# Tuning an antibody against an Orientia COQ10 START domain protein

The target is the Coenzyme Q-binding protein COQ10 START domain-containing protein from Orientia.

Target sequence: MLFFNKAKILPYSAKHLYQLVLDIESYPQFIPYCSAAEIVKKNHELIVADLTVKFGLCYDKYRSLVMPQCNGKDYSIIVKSTEGPILYLSNIWKFQSHEQNTLVTLDLKFTLKSIILEKILKLVADDVACKTMTAFENRAKKIYGKTF

Starting heavy (HC) and light (LC) variable domains, each numbered sequentially: VH: QVQLQQSDAELVKPGASVKISCKASGYDFTSLRLHWVKQKPEQGLEWIGYILTGDGGTKYNEKFKGKATLTADKSSSTAYMQLNSLTSEDSAVYFCKMHHLYYWGQGTTLTVSS VL: DIVMTQSQKFMSTSLGNRVSVTCKASQNIDFYLAWFQQKPGQSPKTLIYSADSRQSGVPDRFTGSGSGTDFTLTINNVQSEDLAEYFCQQDFDTPNTFGGGTKLEIK

Here is the predicted structure of the unmutated complex.
């Protein structure tokens, strides 16, 4: 099992950042390598989404289980996948209010069916997590950064 | 200021088609999810669909599939809704609306009359 | 489809009073609820989004509350310019359905 963690304080509300991460249908507009996003099933406890990732000439479609949670002023999102080469993948977003800002944390845990693929992914996973956080930060700036 | 400026009112014959425009200013057009809404006095407000103006992705209310077609032109920062095979039931005011910032266009009145 | 119900079609009040407009969703929509004001011949104006977040330029006397299935728009110290129709809309899932509206009259 591999574990990666990213954290950043952003000058936007926890509710707004949580809503941006849950705006899965907009992902093709701003998420790196995401070419399509489809909501298969949705209720307040679970979102089942099919995401298409295109990387060069390769593409793959996989199903994510997204479990939103609210606890007072704090929000979290649990994302799980077990399809294809993935034995276990868990991604946890947390949005914790910090005065007028939000502490955003992104925890990634995964186990692949191949130990070799895990070693390769470990080399690039930090870069992917960083690019994902940057994409959401840039999206938040475009949407909320200059509104009055 | 963010603005959504829609095209002028239309008077058209049954069976024709019309193309209503919605020009965005004040924000990056290519980052928008833009909704279209129909309003009839006695039937209230109905959601037609949305367009992702950056990549052209659309989603439609089943009720309007085949009736409405949503497109976008990045170079003019303008979204369009084409309505086909018009009948008197299509006479309404049509609005565009931003997803995240919740701004509305001023509306476009469509009158379908023989 | 998620059904949004505004059980009161008409409400009448006096200047300075407090009124509450209610909206009920047929399923849990978290806080994905917006309130719009529409005056005759005008486009809708967003008052509240995300259940309780006030839009820029909207007076503090407008407040939103609720989550899940039951939502309330409260107008404190009603002014003459508040004569309008008030709609809710859910943006939790597509189609993003609207309530039937509540017309506020000021006596």

All structures and binding effects here are computed predictions, not experimental measurements.

## The LC loops and HC position 52

Problem: LC Y32 packs against target Q19, while LC S50 hydrogen-bonds to Q19 and, through backbone, to K15. What does LC Y32F+S50W do?

Solution: Predicted affinity falls sharply, and no reliable pose emerges. Tryptophan may crowd serine's polar niche, but the mutations cannot be separated.

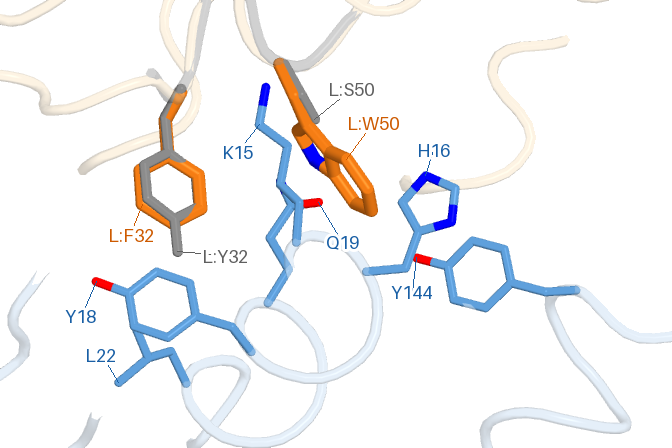
LC Y32F+S50W overlaid on the parent pose near target K15 and Q19, with old side chains gray, new ones orange and target residues blue. Throughout, dashed lines are the polar contacts of just the one model drawn; the text follows the consensus of the predictions, so the two can differ.

Problem: HC L52 rests against target Q29. How does HC L52F fare?

Solution: It ranks far lower. Its placement is too uncertain for contacts to explain why.

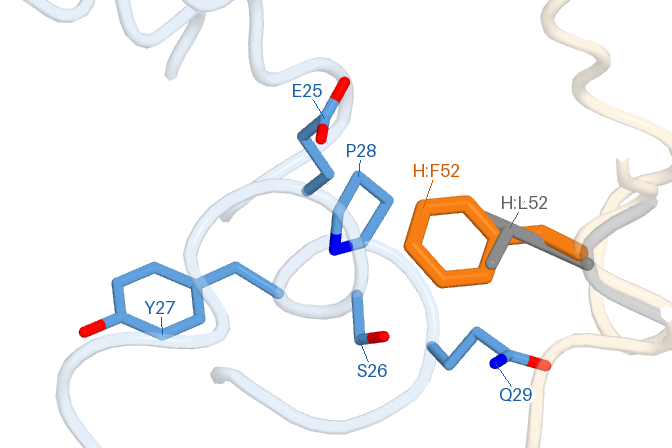
HC L52F overlaid on the parent pose near target P28 and Q29.

Problem: What about LC Y32W alone, at the contact with target Q19?

Solution: Predicted affinity rises, and this becomes the parent sequence. Tryptophan keeps Q19 and reaches target L22, so added hydrophobic contact probably helps here. HC T53 and H99 also gain hydrogen bonds to target Q29 and D23, respectively.

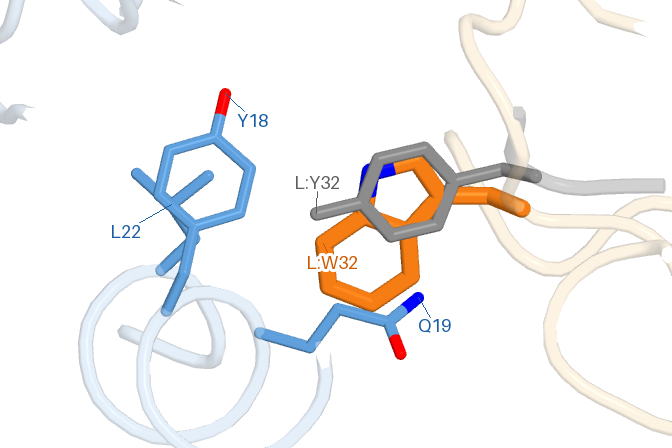
LC Y32W beside target Q19 and L22.

Problem: LC S50 bonds to target K15 and Q19. What happens with LC S50K?

Solution: The variant is expected to be a much weaker binder, with no dependable pose. A long, positive side chain may fit poorly beside target K15.

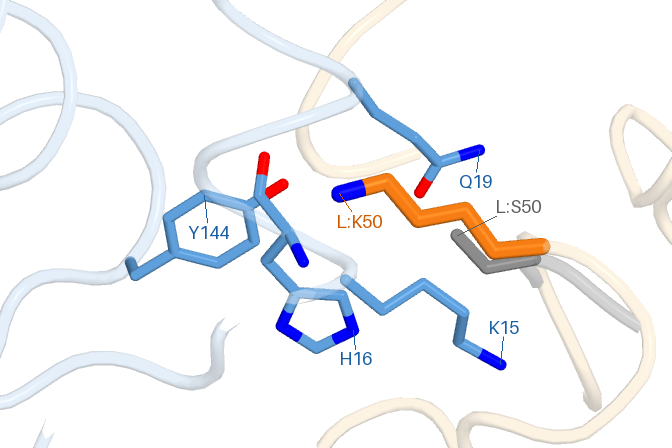
LC S50K overlaid on the parent pose near target K15 and Q19.

## Position 31 of each chain and nearby contacts

Problem: HC S31 makes a backbone hydrogen bond with target R139. Does HC S31A matter?

Solution: Predicted affinity holds about steady, and the parent sequence stays. The bond survives, suggesting that serine's hydroxyl is dispensable.

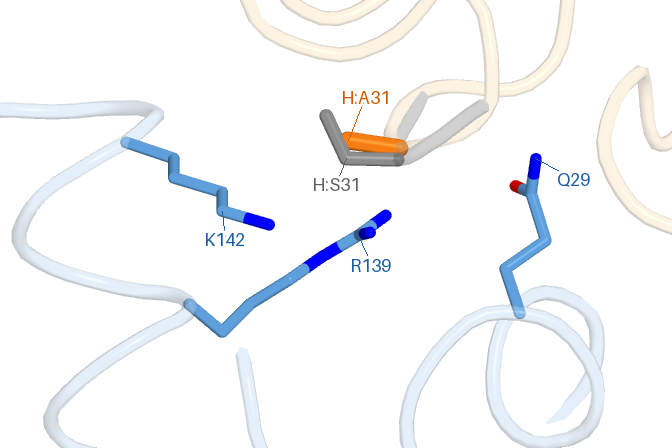
HC S31A near target R139 and K142.

Problem: LC N28 touches target H44, and LC W32 touches Q19 and L22. Where does LC N28Y+W32L rank?

Solution: It ranks lower. Tyrosine keeps H44, but leucine reaches only Q19. LC F92 also loses target H44, and LC D93 loses K42. Reduced packing may be responsible, though neither mutation is isolated.

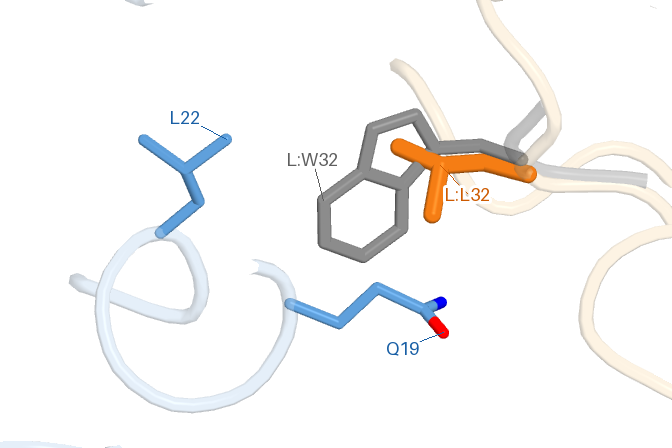
LC W32L beside target Q19 and L22.

Problem: HC L52 now packs against target P28 and Q29, LC F31 against K15, Y18, Q19 and Y75, and LC W32 against Q19 and L22. What follows from HC L52F + LC F31V+W32Y?

Solution: Predicted affinity falls steeply, with no trustworthy pose. HC L52F is a suspect given its earlier result, but this trial cannot assign blame.

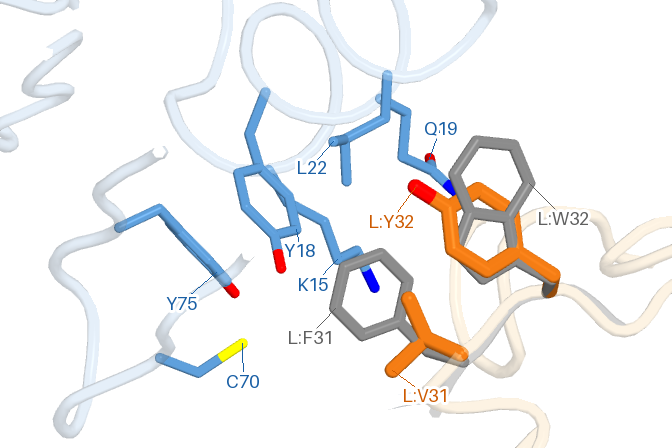
LC F31V+W32Y overlaid on the parent pose near target Y18, Q19 and L22.

Problem: HC S31 bonds to target R139, HC G54 grazes Q29, and LC N28 touches H44. How does HC S31Y+G54D + LC N28Q compare?

Solution: It ranks much lower. The R139 and H44 contacts remain, tyrosine adds target K142, and aspartate packs against Q29. However, HC T30 and R33 lose backbone bonds to Q29, while HC L32 gains one and loses target I143. This rearrangement may outweigh the added packing.

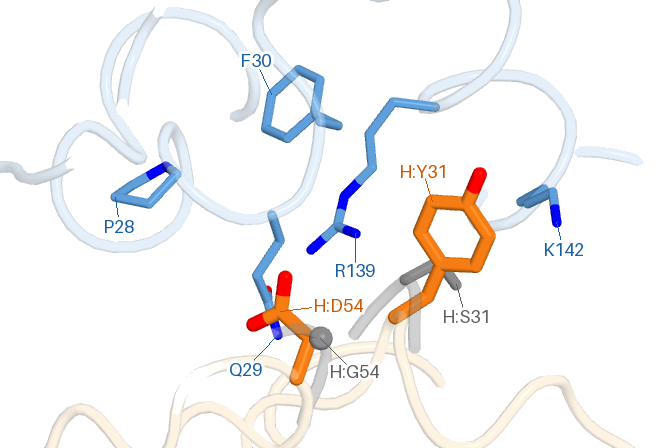
HC S31Y+G54D near target Q29, R139 and K142.

Problem: LC F31 lies against target K15, Y18, Q19 and Y75, and LC S53 hydrogen-bonds to H16. What does LC F31V+S53D bring?

Solution: This design is expected to be a stronger binder and becomes the parent sequence. Valine keeps only K15 and Q19. Aspartate retains the H16 bond, packs against H16 and forms a salt bridge with K15, which LC S50 now packs against too. The charge pairing plausibly helps, although neither mutation is tested alone.

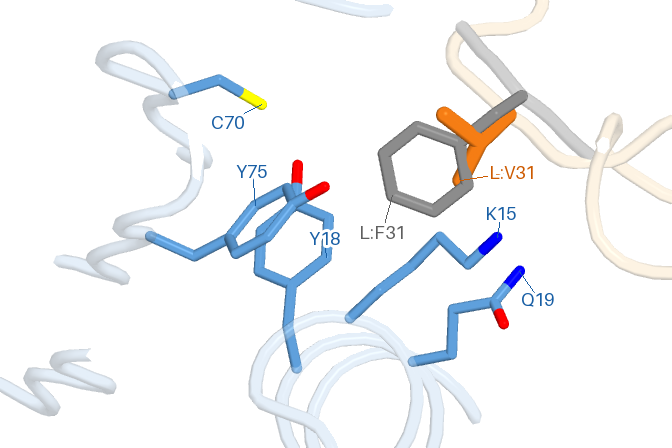
LC F31V near target K15, Y18, Q19 and Y75.

## Around target K15, D23 and E25

Problem: HC L52 contacts target P28 and Q29, LC D52 forms a salt bridge with K15, and LC T94 brushes E25. What is the effect of HC L52V + LC D52Y+T94K?

Solution: Predicted affinity falls a long way, and the pose is unresolved. Removing the negative partner of K15 is one possible cause.

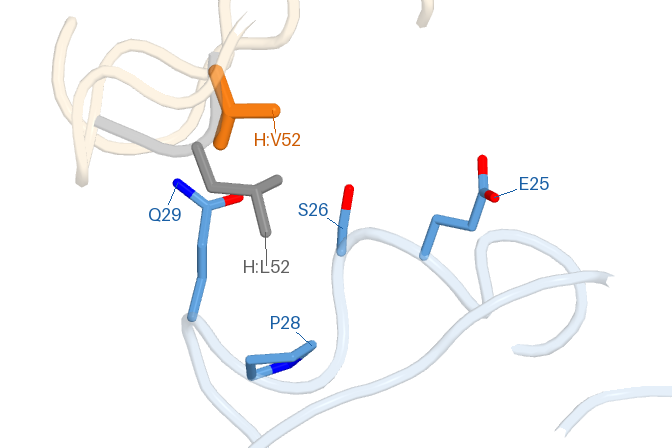
HC L52V beside target P28 and Q29.

Problem: HC G57 has no steady contact, LC W32 touches target Q19 and L22, and LC D93 touches K42. How does HC G57R + LC W32Y+D93L do?

Solution: It ranks higher and becomes the parent sequence. Arginine hydrogen-bonds to the backbone of target E25, tyrosine keeps only Q19, and leucine still packs against K42. HC L52 loses target P28, and HC H99 and H100 lose their bonds to D23. Arginine's reach, or leucine's fit against the lysine's carbon chain, may compensate, but the credit cannot be divided.

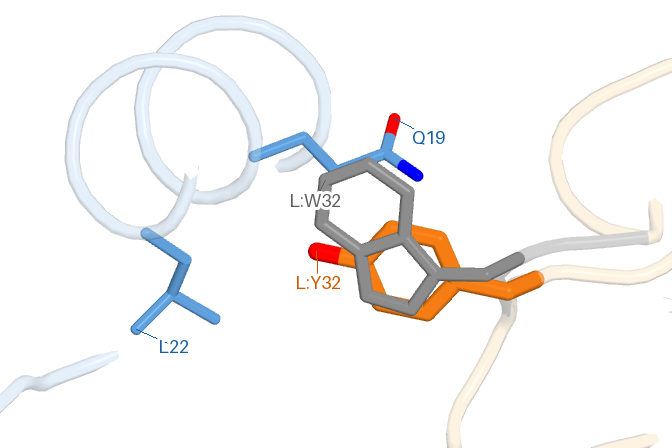
LC W32Y beside target Q19 and L22.

Problem: HC H100 packs against target I143 and LC Y49 against H16, while LC D52 pairs with K15. What comes of HC H100K + LC Y49I+D52K?

Solution: A far weaker binder is expected. HC K100 touches target D23 instead, and both new LC residues lack steady contacts. Despite some gains elsewhere, HC Y50 loses its packing on target E25, HC R57 its bond there, and HC L101 its contact with Y144. Reversing the charge facing K15 likely contributes.

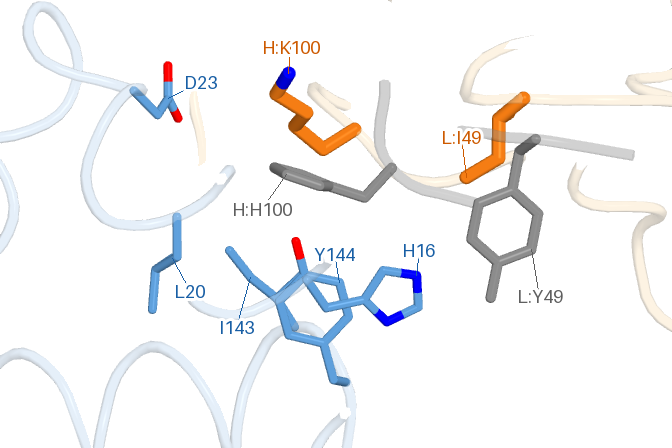
HC H100K + LC Y49I near target H16, D23 and I143.

Problem: HC L52 now only skims target E25, S26 and Q29, and HC D55 skims Q29. What about HC L52F+D55S?

Solution: It ranks about level, leaving the parent sequence in place. Phenylalanine packs against all three, while serine makes no steady contact. HC R57 trades its backbone bond to target E25 for a salt bridge, as HC R33 loses its bridge and HC Y50 its packing there. Gains and losses may cancel, and tolerance of phenylalanine seems to depend on its surroundings.

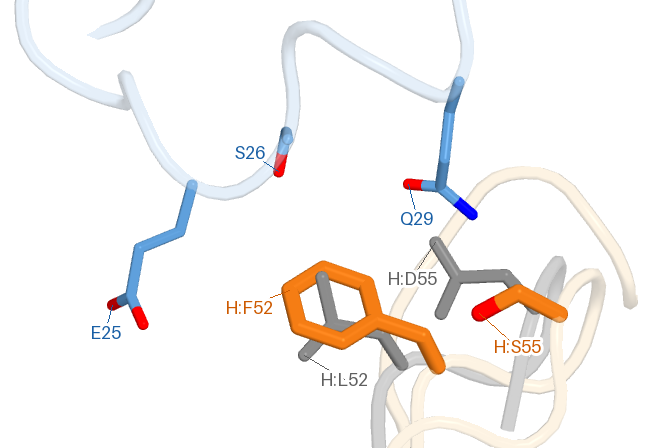
HC L52F+D55S beside target E25, S26 and Q29.

Problem: HC S31 bonds to target R139, and LC S50 contacts K15 and Q19. Which way does HC S31Q + LC S50E go?

Solution: Predicted affinity falls. Glutamine adds another R139 bond and touches target K142. Glutamate keeps the K15 backbone bond and bonds to target H16 and Y144, but only packs against Q19. HC L101 loses Y144 and LC Y49 loses H16, so the new bonds may displace useful packing.

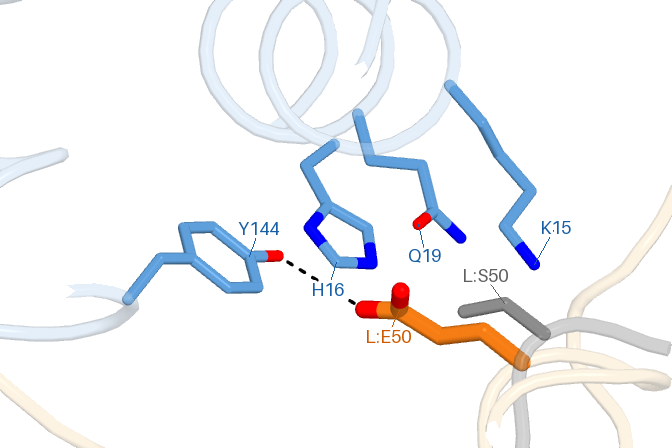
LC S50E among target K15, H16, Q19 and Y144.

## What the target wants

The best design carries HC G57R + LC F31V+S53D+D93L, with LC Y32 restored. It ranks far higher than the start and has a confidently modelled interface.

Its sequence: VH: QVQLQQSDAELVKPGASVKISCKASGYDFTSLRLHWVKQKPEQGLEWIGYILTGDGRTKYNEKFKGKATLTADKSSSTAYMQLNSLTSEDSAVYFCKMHHLYYWGQGTTLTVSS VL: DIVMTQSQKFMSTSLGNRVSVTCKASQNIDVYLAWFQQKPGQSPKTLIYSADDRQSGVPDRFTGSGSGTDFTLTINNVQSEDLAEYFCQQDFLTPNTFGGGTKLEIK

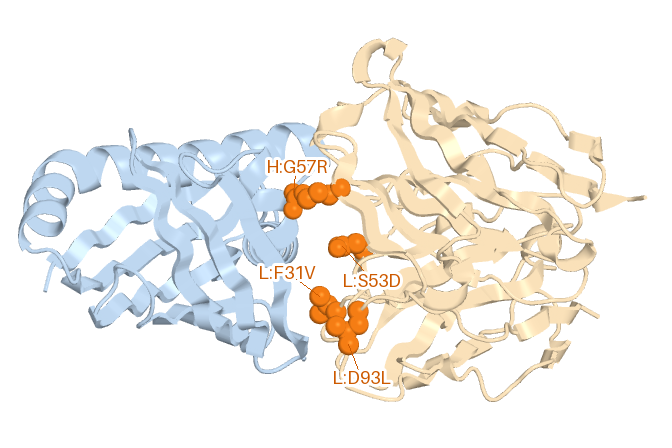
The whole complex, with target pale blue, binder pale orange and side chains changed from the start as orange spheres.

The predictions favor complementary charges: aspartates at LC 52 and 53 for target K15, HC D28 for K142, and positive HC R33, R57 and K59 around D23 and E25. They also favor small, polar LC S50 and an aromatic at LC 32 against target Q19. Further packing comes from LC Y49 on target H16, LC F92 and L93 around K42, and HC L32, H100 and L101 on I143 and Y144.

Valine suffices at LC 31, and serine or alanine at HC 31. The results argue against enlarging LC 50 or HC 31, or removing the charge at LC 52, though most of that evidence comes from combined mutations. Phenylalanine at HC 52 is risky and at best ties.